User: What is the target?

Expert: It is an RNase H type-1 domain-containing protein from the orchid Dendrobium catenatum, possibly just one domain of it. The binder is a 94-residue minibinder.

User: Here are the starting sequences.

Target: MQVEENERLPFWEMYFDGASSIRPVRPPNIARARAGIGLIFVAPEGGIMRFSFSLTEPRTNNEAEYEALLAGLEIAIDVRIQHLQIFGDSQLIINQFLGIYKIGKVELAHYHRRAFELLKQVPNVKIARVP

Binder: SLLKQFLSLLKKIPERPDDEGINAGLDLVKELSEEDEKELSSFISFDEFRKYLSSFFEVANNSPSYSPEEKKKIQKLFFKLLEKFSKAQTAKLQ

Predicted structure:
């Protein structure tokens, strides 16, 4: 009978979220399109690391979601995460990686290609929608 | 500054791995203030800081001097430093 201790994989969890805000900032400020990304990493033994970045260039919601995914993967690679479960709320992006949706927009194809390249650098990676 | 001391340790550890240096880094992180975090962003970019940590993690992961548990502690330390750096960078990259 195989010992199951080798089967308890120490998976990190990563939650990514990107959003584009088109609403004006409070008066008297001038209305600005702002995009931001958020990341949460959860270590297998507990412990939470949170990242928040503001993007100065205008982004659609889908572009901001991809920027969040890319930033999270770059961090995970550089801190040598070996087992990673990725969760996202974007049905479009998650389904593109699950093979359910085609990459229909040219402007998103380069994001998808880059993310796929980074995913290959994480030895054990899974991606799913947030529960 | 505490942060310059820490960056110096990060640069030295890949060349001369030292448990005492890692512990000193942990102590420095615990003493970082909000002002130290703002100063951090004036020295190097987030991408540069991440690359220093990546180089360090390569050395630590290959070192026979650290147990698997010590390697996890080192990983968590540098993850926390990236978190603190990102907060300082967010204020400057708007």
């Amino acid at each position: 009978m195989q010992v199951e201790e080798n089967e308890r994989l120490p998976f990190w969890e990563m939650y990514f979220d990107g959003a584009s805000s088109i609403r004006p900032v409070r008066p008297p400020n001038i209305a600005r399109a702002r995009a931001g990304i958020g990341l949460i990493f959860v270590a297998p033994e507990g412990g939470i690391m949170r990242f928040s970045f503001s993007l100065t260039e205008p982004r659609t919601n889908n572009e901001a979601e991809y920027e969040a995914l890319l930033a999270g993967l770059e961090i995970a690679i550089d801190v040598r995460i070996q087992h990673l479960q990725i969760f996202g709320d974007s049905q479009l992006i998650i389904n593109q990686f699950l093979g359910i949706y085609k990459i229909g927009k040219v402007e998103l194809a380069h994001y998808h290609r880059r993310a796929f390249e980074l995913l290959k650098q994480v030895p054990n990676v899974k991606i799913a929608r947030v529960p | 500054s505490l942060l310059k001391q820490f960056l110096s340790l990060l640069k030295k550890i890949p060349e001369r791995p030292d448990d005492e240096g890692i512990n000193a880094g942990l102590d420095l992180v615990k003493e970082l203030s909000e002002e130290d975090e703002k100063e951090l962003s004036s020295f190097i970019s987030f991408d540069e800081f991440r690359k220093y940590l990546s180089s360090f993690f390569e050395v630590a992961n290959n070192s026979p001097s650290y147990s698997p548990e010590e390697k996890k502690k080192i990983q968590k330390l540098f993850f926390k430093l990236l978190e603190k750096f990102s907060k300082a960078q967010t204020a400057k990259l708007q």

Where do they meet?

Expert: The binder's fourth and fifth helices cover a hydrophobic patch formed by the target's strand residues Trp12, Phe41, Met49, Phe51 and Phe53, helix residues Ile75 and Val79, and loop residue Ile81. The target's charged Glu45, Glu74, Asp78 and Arg80 border it. All structures and binding effects here come from a model's assessment of the interface, so they are computed, not measured.

User: Each step mutates the binder's parent sequence, the best so far. What happens with Ile22 to Leu, Gln75 to Arg and Leu77 to Val?

Expert: Predicted affinity decreases sharply. Gln75, in helix 5, hydrogen-bonds to the backbone of target Val79. Arg keeps that bond and adds contacts with target Trp12 and Arg80, while binder Ser86 loses target Phe53. The other two positions make no steady target contact, and the contacts leave so large a drop unexplained.

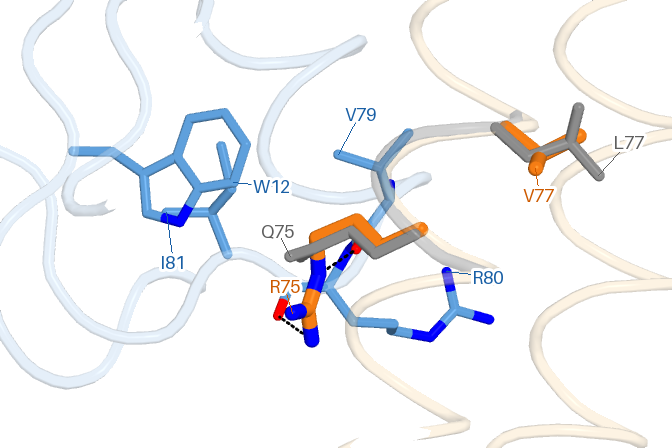
Gln75 to Arg and Leu77 to Val near target Trp12, Val79 and Arg80, with old side chains gray, new ones orange and target residues blue. Dashes in these pictures mark polar contacts in a single prediction; the description keeps to bonds found in a majority of the models.

User: What about Arg50 to Ser with Lys80 to Met?

Expert: The pair scores far below the parent sequence, and the model cannot place it reliably. Binder Arg50, in helix 4, forms salt bridges with target Glu74 and Asp78, which small, neutral Ser cannot replace. Met also lacks the amine with which Lys80 can bond to the backbone of target Ile48. Either loss could matter.

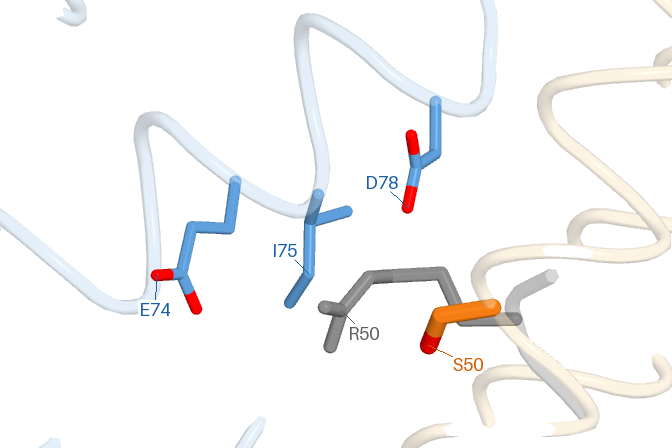
Arg50 to Ser, overlaid on the parent pose, beside target Glu74, Ile75 and Asp78.

User: And Phe46 to Tyr, Gln75 to Tyr and Ser86 to Thr?

Expert: Predicted affinity is much lower, with no dependable pose. Binder Phe46, in helix 4, rests against target Phe51, Phe53 and Ile75, a greasy setting that may not suit a hydroxyl. The other two mutations add bulk at contact positions, so the cause stays open.

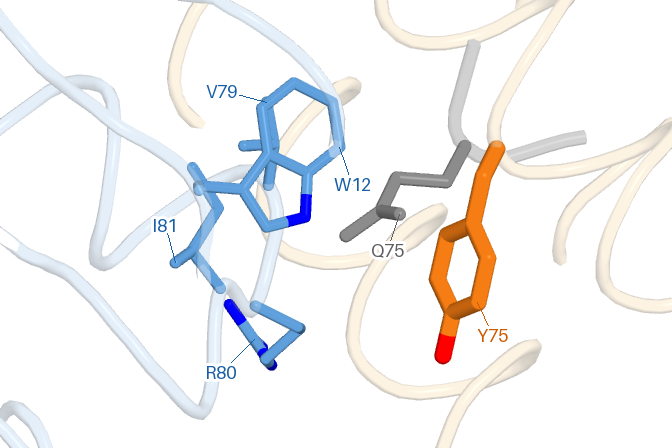
Gln75 to Tyr, overlaid on the parent pose, near target Trp12, Val79 and Arg80.

User: How do Lys76 to Arg, Leu82 to Val and Ser86 to Gly fare?

Expert: They rank far lower, and the docking is uncertain. Arg could preserve Lys76's salt bridge to target Glu45. However, Leu82 touches target Phe51, and Ser86 touches both that ring and target Phe53. Shrinking them plausibly removes packing, and Val and Gly are also poorer helix formers.

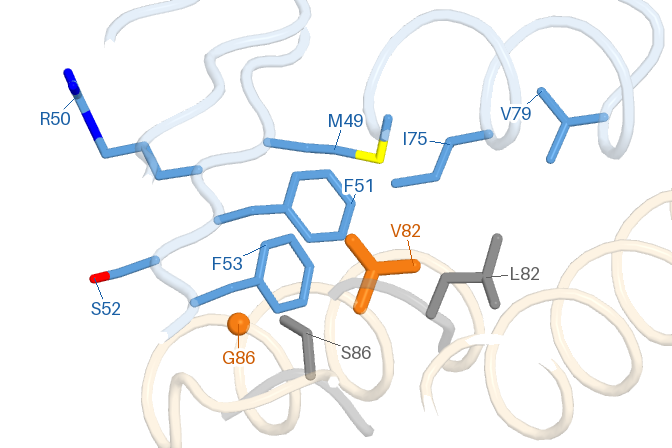
Ser86 to Gly and Leu82 to Val by target Phe51 and Phe53.

User: What of Ser54 to Asn, Lys76 to Asn and Ser86 to Leu?

Expert: This is computed to be strongly unfavorable, again without a trustworthy pose. Binder Ser54 sits against target Asp78 and hydrogen-bonds to target Arg80, an arrangement Asn may disturb. Asn76 gives up a salt bridge, and Leu86 may crowd the target's aromatic rings.

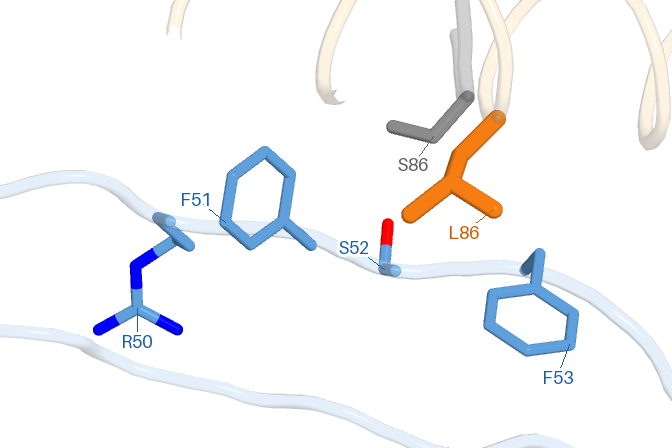
Ser86 to Leu beside target Phe51, Ser52 and Phe53.

User: What comes of Ala60 to Val, Phe79 to Leu and Lys84 to Arg?

Expert: Predicted affinity increases, and this becomes the parent sequence. Binder position 79, in helix 5, faces the middle of the hydrophobic patch. Leu retains Phe's contacts with target Trp12, Phe41, Met49, Phe51 and Val79 but lets go of Ile75 and Ile81. Binder Gln75 now also leans on target Val79. Positions 60 and 84 have no steady partner on the target, though they could act through the fold, so no single mutation gets the credit.

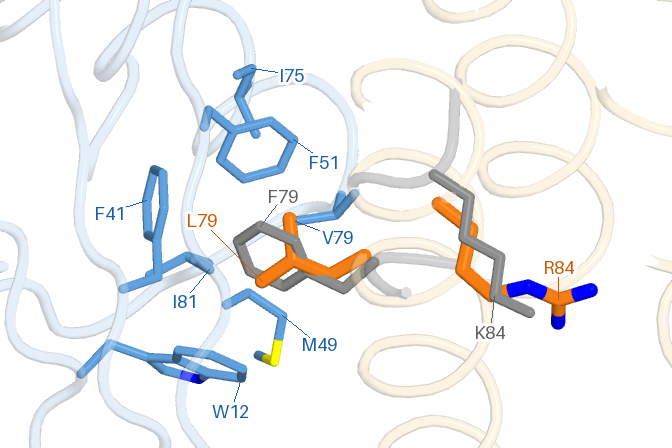
Phe79 to Leu and Lys84 to Arg, with target Trp12, Phe41, Met49 and Phe51.

User: Suppose the next step is Glu39 to Gly, Leu79 to Phe and Ala88 to Val?

Expert: Predicted affinity is essentially unchanged, so the parent sequence stays. Phe regains target Ile75 and Ile81, while binder Gln75 stops resting on target Val79. Positions 39 and 88 make no lasting target contact. The patch seems to accept either Leu or Phe, which cautions against attributing the previous gain to Leu alone.

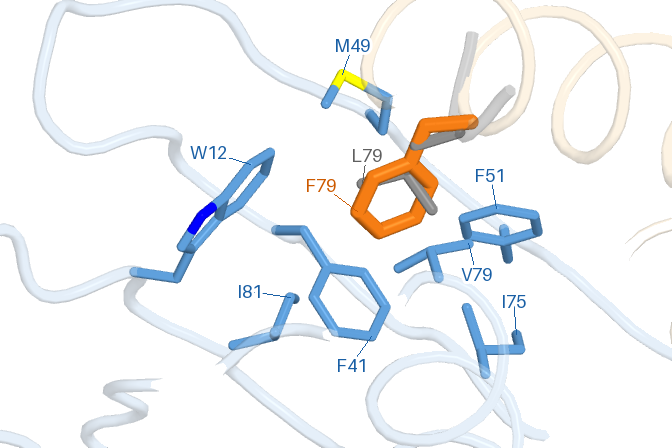
Leu79 to Phe among target Trp12, Phe41, Phe51, Ile75 and Ile81.

User: And Ile44 to Pro, Glu58 to Lys and Leu79 to Phe?

Expert: That variant scores well below the parent sequence, a large loss. Glu58, in helix 4, pairs with target Arg80, whereas Lys pairs with target Asp78. The binder shifts, gaining some contacts, but its Ser54 loses both bonds to target Arg80 and Phe79 misses target Phe51. Since Phe was just tolerated, the charge reversal or the loop proline, which has no steady target contact, is the likelier cause.

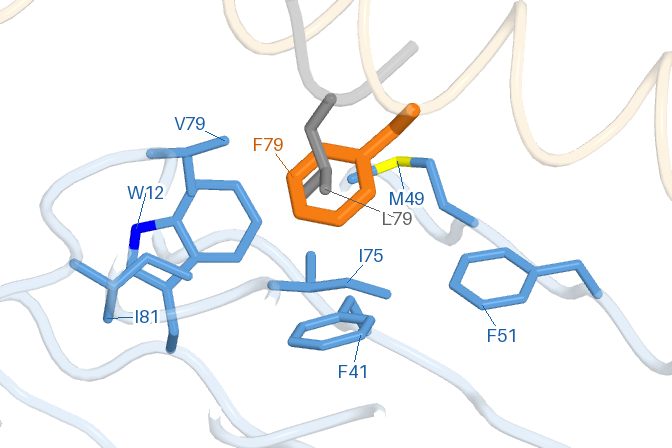
Leu79 to Phe with target Trp12, Phe41, Met49 and Phe51.

User: What do Phe46 to Leu, Phe57 to Tyr and Glu58 to Ser do?

Expert: Predicted affinity decreases steeply. Leu46 reaches only target Phe53, losing Phe51 and Ile75. Tyr57 lies against target Val79 and Arg80 as Phe did, while Ser58 trades the salt bridge to target Arg80 for a hydrogen bond. Thinner packing and the lost charge pair probably both count.

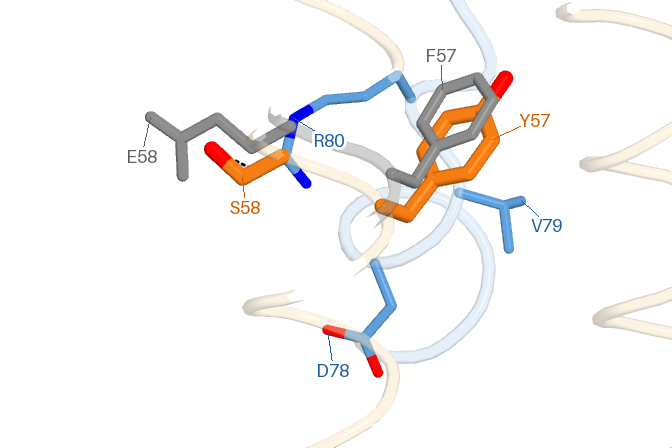
Phe57 to Tyr and Glu58 to Ser beside target Asp78, Val79 and Arg80.

User: How about Phe46 to Val with Glu58 to Ser?

Expert: It ranks much lower. Val46 keeps only target Phe53, and Ser58 merely grazes target Arg80. Binder Leu82 picks up target Ile75, apparently without compensating. The previous step's losses thus recur without Tyr57.

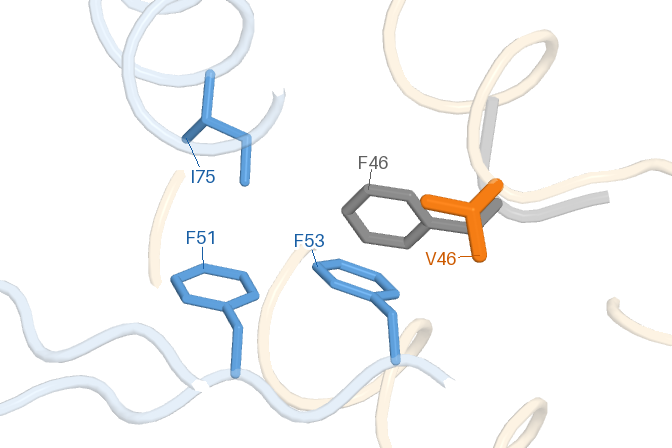
Phe46 to Val facing target Phe51, Phe53 and Ile75.

User: What follows from Phe46 to Leu, Gln75 to Glu and Leu79 to Phe?

Expert: The combination is computed to be highly unfavorable, and no convincing pose emerges. Besides the loss of the ring at 46, Gln75's bonds to the backbone of target Val79 and Arg80 are at stake. An amide can donate hydrogen bonds to backbone carbonyls, whereas charged Glu cannot.

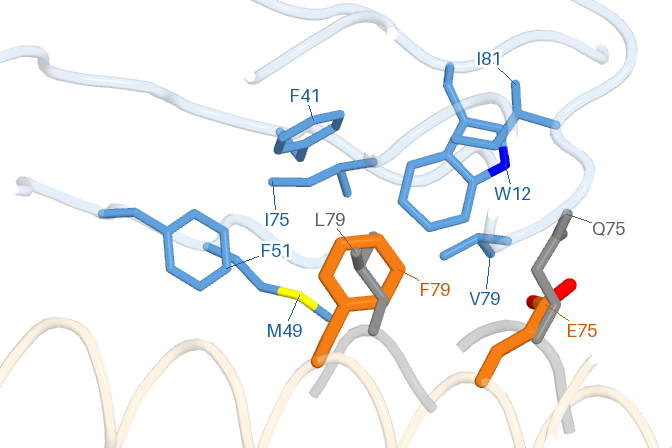
Leu79 to Phe and Gln75 to Glu near target Trp12, Phe51 and Val79.

User: And Lys80 to Arg, Leu82 to Lys and Glu83 to Lys?

Expert: Predicted affinity is far lower, with the binder's placement unresolved. In the parent sequence, these helix 5 residues cover target Met49 and Phe51, and Glu83 hydrogen-bonds to the backbone of target Arg50. Lys82 would bring charge against an aromatic surface, and Lys83 cannot accept that bond.

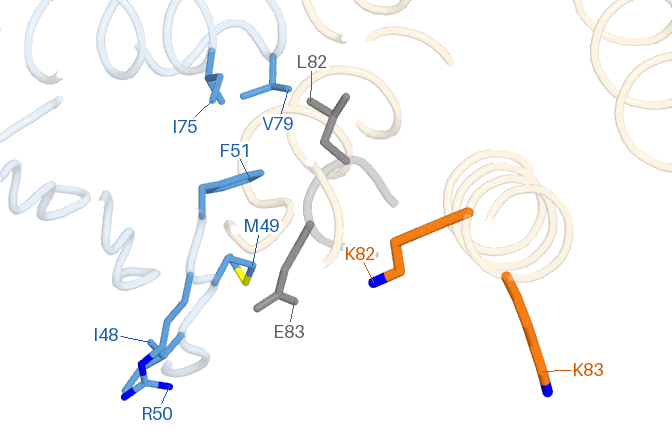
Glu83 to Lys and Leu82 to Lys, overlaid on the parent pose, by target Met49, Arg50 and Phe51.

User: What about Phe46 to Tyr with Glu83 to Arg?

Expert: Predicted affinity decreases greatly. Tyr46 touches only target Phe53, so an aromatic ring alone does not preserve Phe's contacts. Arg83 still lies on target Met49 and Phe51 but loses the backbone bond to target Arg50, as expected for a donor replacing an acceptor.

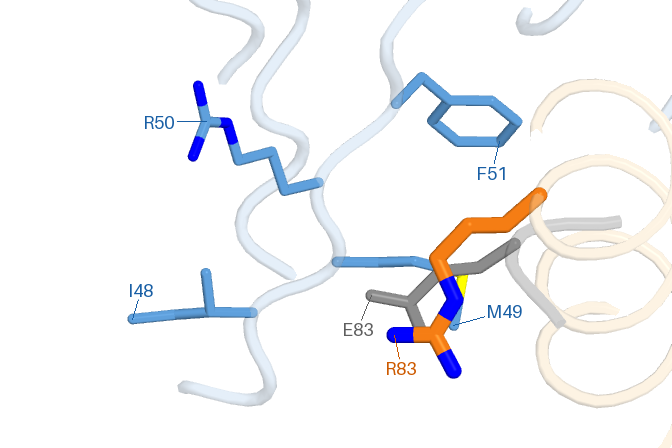
Glu83 to Arg along target Ile48, Met49, Arg50 and Phe51.

User: And Lys76 to Gln with Glu83 to Gln?

Expert: This scores below the parent sequence, though less severely. Gln83 retains Glu's packing and backbone bond. Gln76 stays on target Trp12 but bonds to target Glu45 instead of the Gly46 backbone, and binder Lys80 leaves target Met49. These changes, or the removal of two charges, may explain the decline.

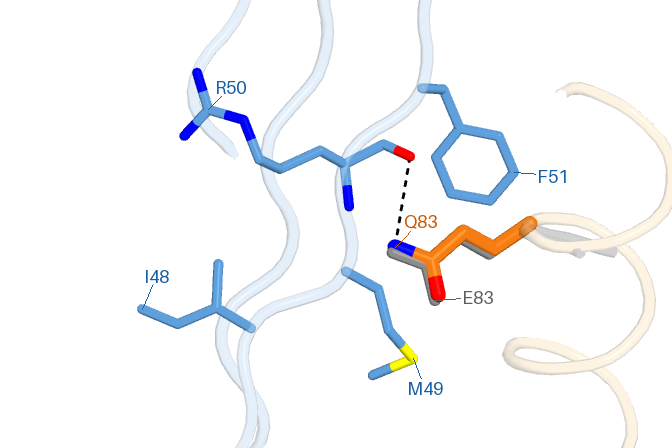
Glu83 to Gln beside target Met49, Arg50 and Phe51.

User: What happens with Thr90 to Asn and Lys92 to Arg?

Expert: Predicted affinity is higher, and both mutations enter the parent sequence. Thr90, late in helix 5, bonded to the backbone of target Ser52 at the start but only brushes it in the outgoing parent. Asn restores that hydrogen bond, its amide being well suited to an exposed strand edge. Position 92 has no steady target contact, so Asn is the likelier contributor, though it is not tested alone.

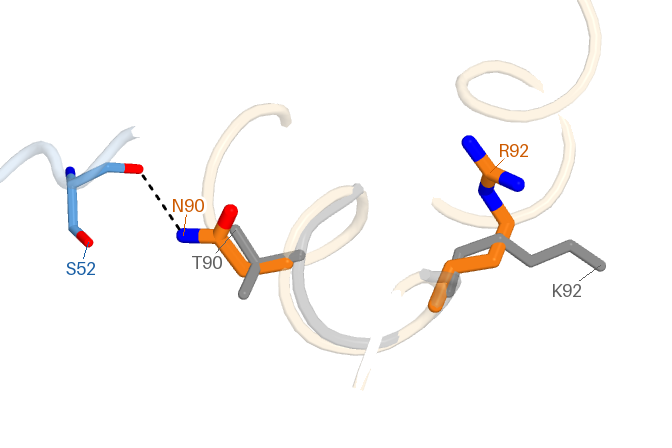
Thr90 to Asn and Lys92 to Arg, with target Ser52.

User: How do Phe46 to Ile and Phe57 to Ile compare?

Expert: They rank lower. Ile57 keeps target Val79 and Arg80, but Ile46 holds only target Phe53. Binder Leu82 and Ser86 pick up target Ile75 and Phe51 respectively, which may soften the loss.

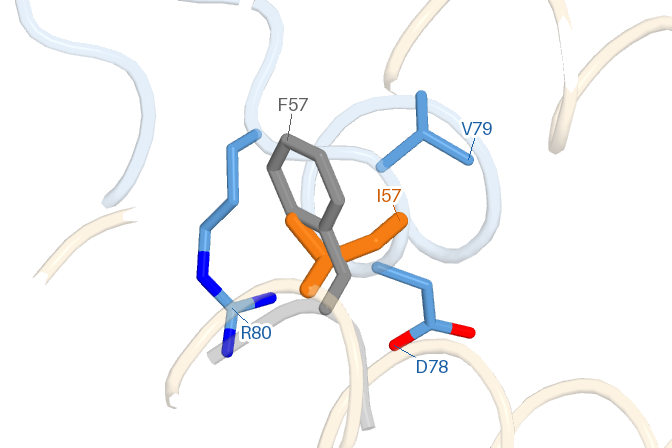
Phe57 to Ile beside target Asp78, Val79 and Arg80.

User: And Phe46 to Ala with Lys72 to Met?

Expert: The pair is computed to be very unfavorable. Ala46 loses all steady contact with the target. Met72 gains a contact with target Pro44 that Lys lacked, but that probably cannot repay removing a ring from three hydrophobic partners.

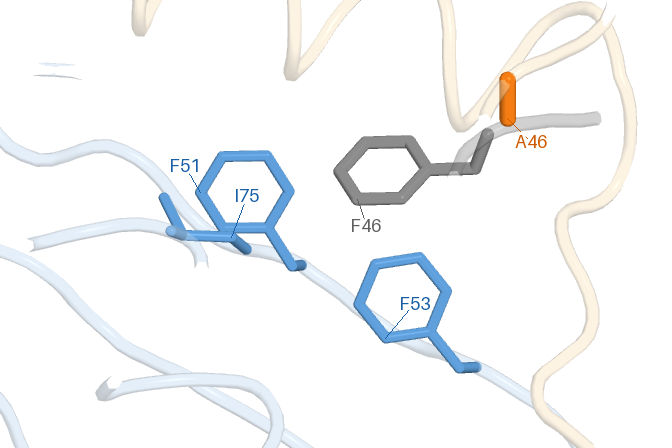
Phe46 to Ala opposite target Phe51, Phe53 and Ile75.

User: Which design is best overall?

Expert: The one carrying Ala60 to Val, Phe79 to Leu, Lys84 to Arg, Thr90 to Asn and Lys92 to Arg. Its predicted affinity is far higher than the start's, and its interface is modelled with confidence.

Final binder: SLLKQFLSLLKKIPERPDDEGINAGLDLVKELSEEDEKELSSFISFDEFRKYLSSFFEVVNNSPSYSPEEKKKIQKLFLKLLERFSKAQNARLQ

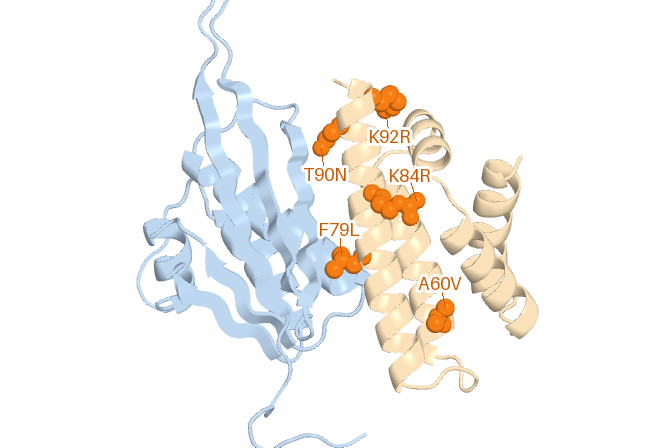
The final complex, with the target pale blue, the binder pale orange and side chains differing from the start as orange spheres.

User: So what does this target want from a binder?

Expert: The predictions favor a hydrophobic center: binder Phe46 spanning target Phe51, Phe53 and Ile75, Leu or Phe at 79, and Phe57 and Leu82 alongside. Around it they favor complementary charges, with binder Arg50 facing target Glu74 and Asp78 and binder Glu58 facing target Arg80. Binder Ser54 bonds to target Asp78 and Arg80, while binder Gln75, Lys76, Glu83 and Asn90 bond to the target's backbone.

Because mutations always come in groups, individual effects are inferred. Still, the predictions argue against replacing Phe46, removing the charge pairs, resizing Ser86, or putting positive charge at binder positions 82 and 83.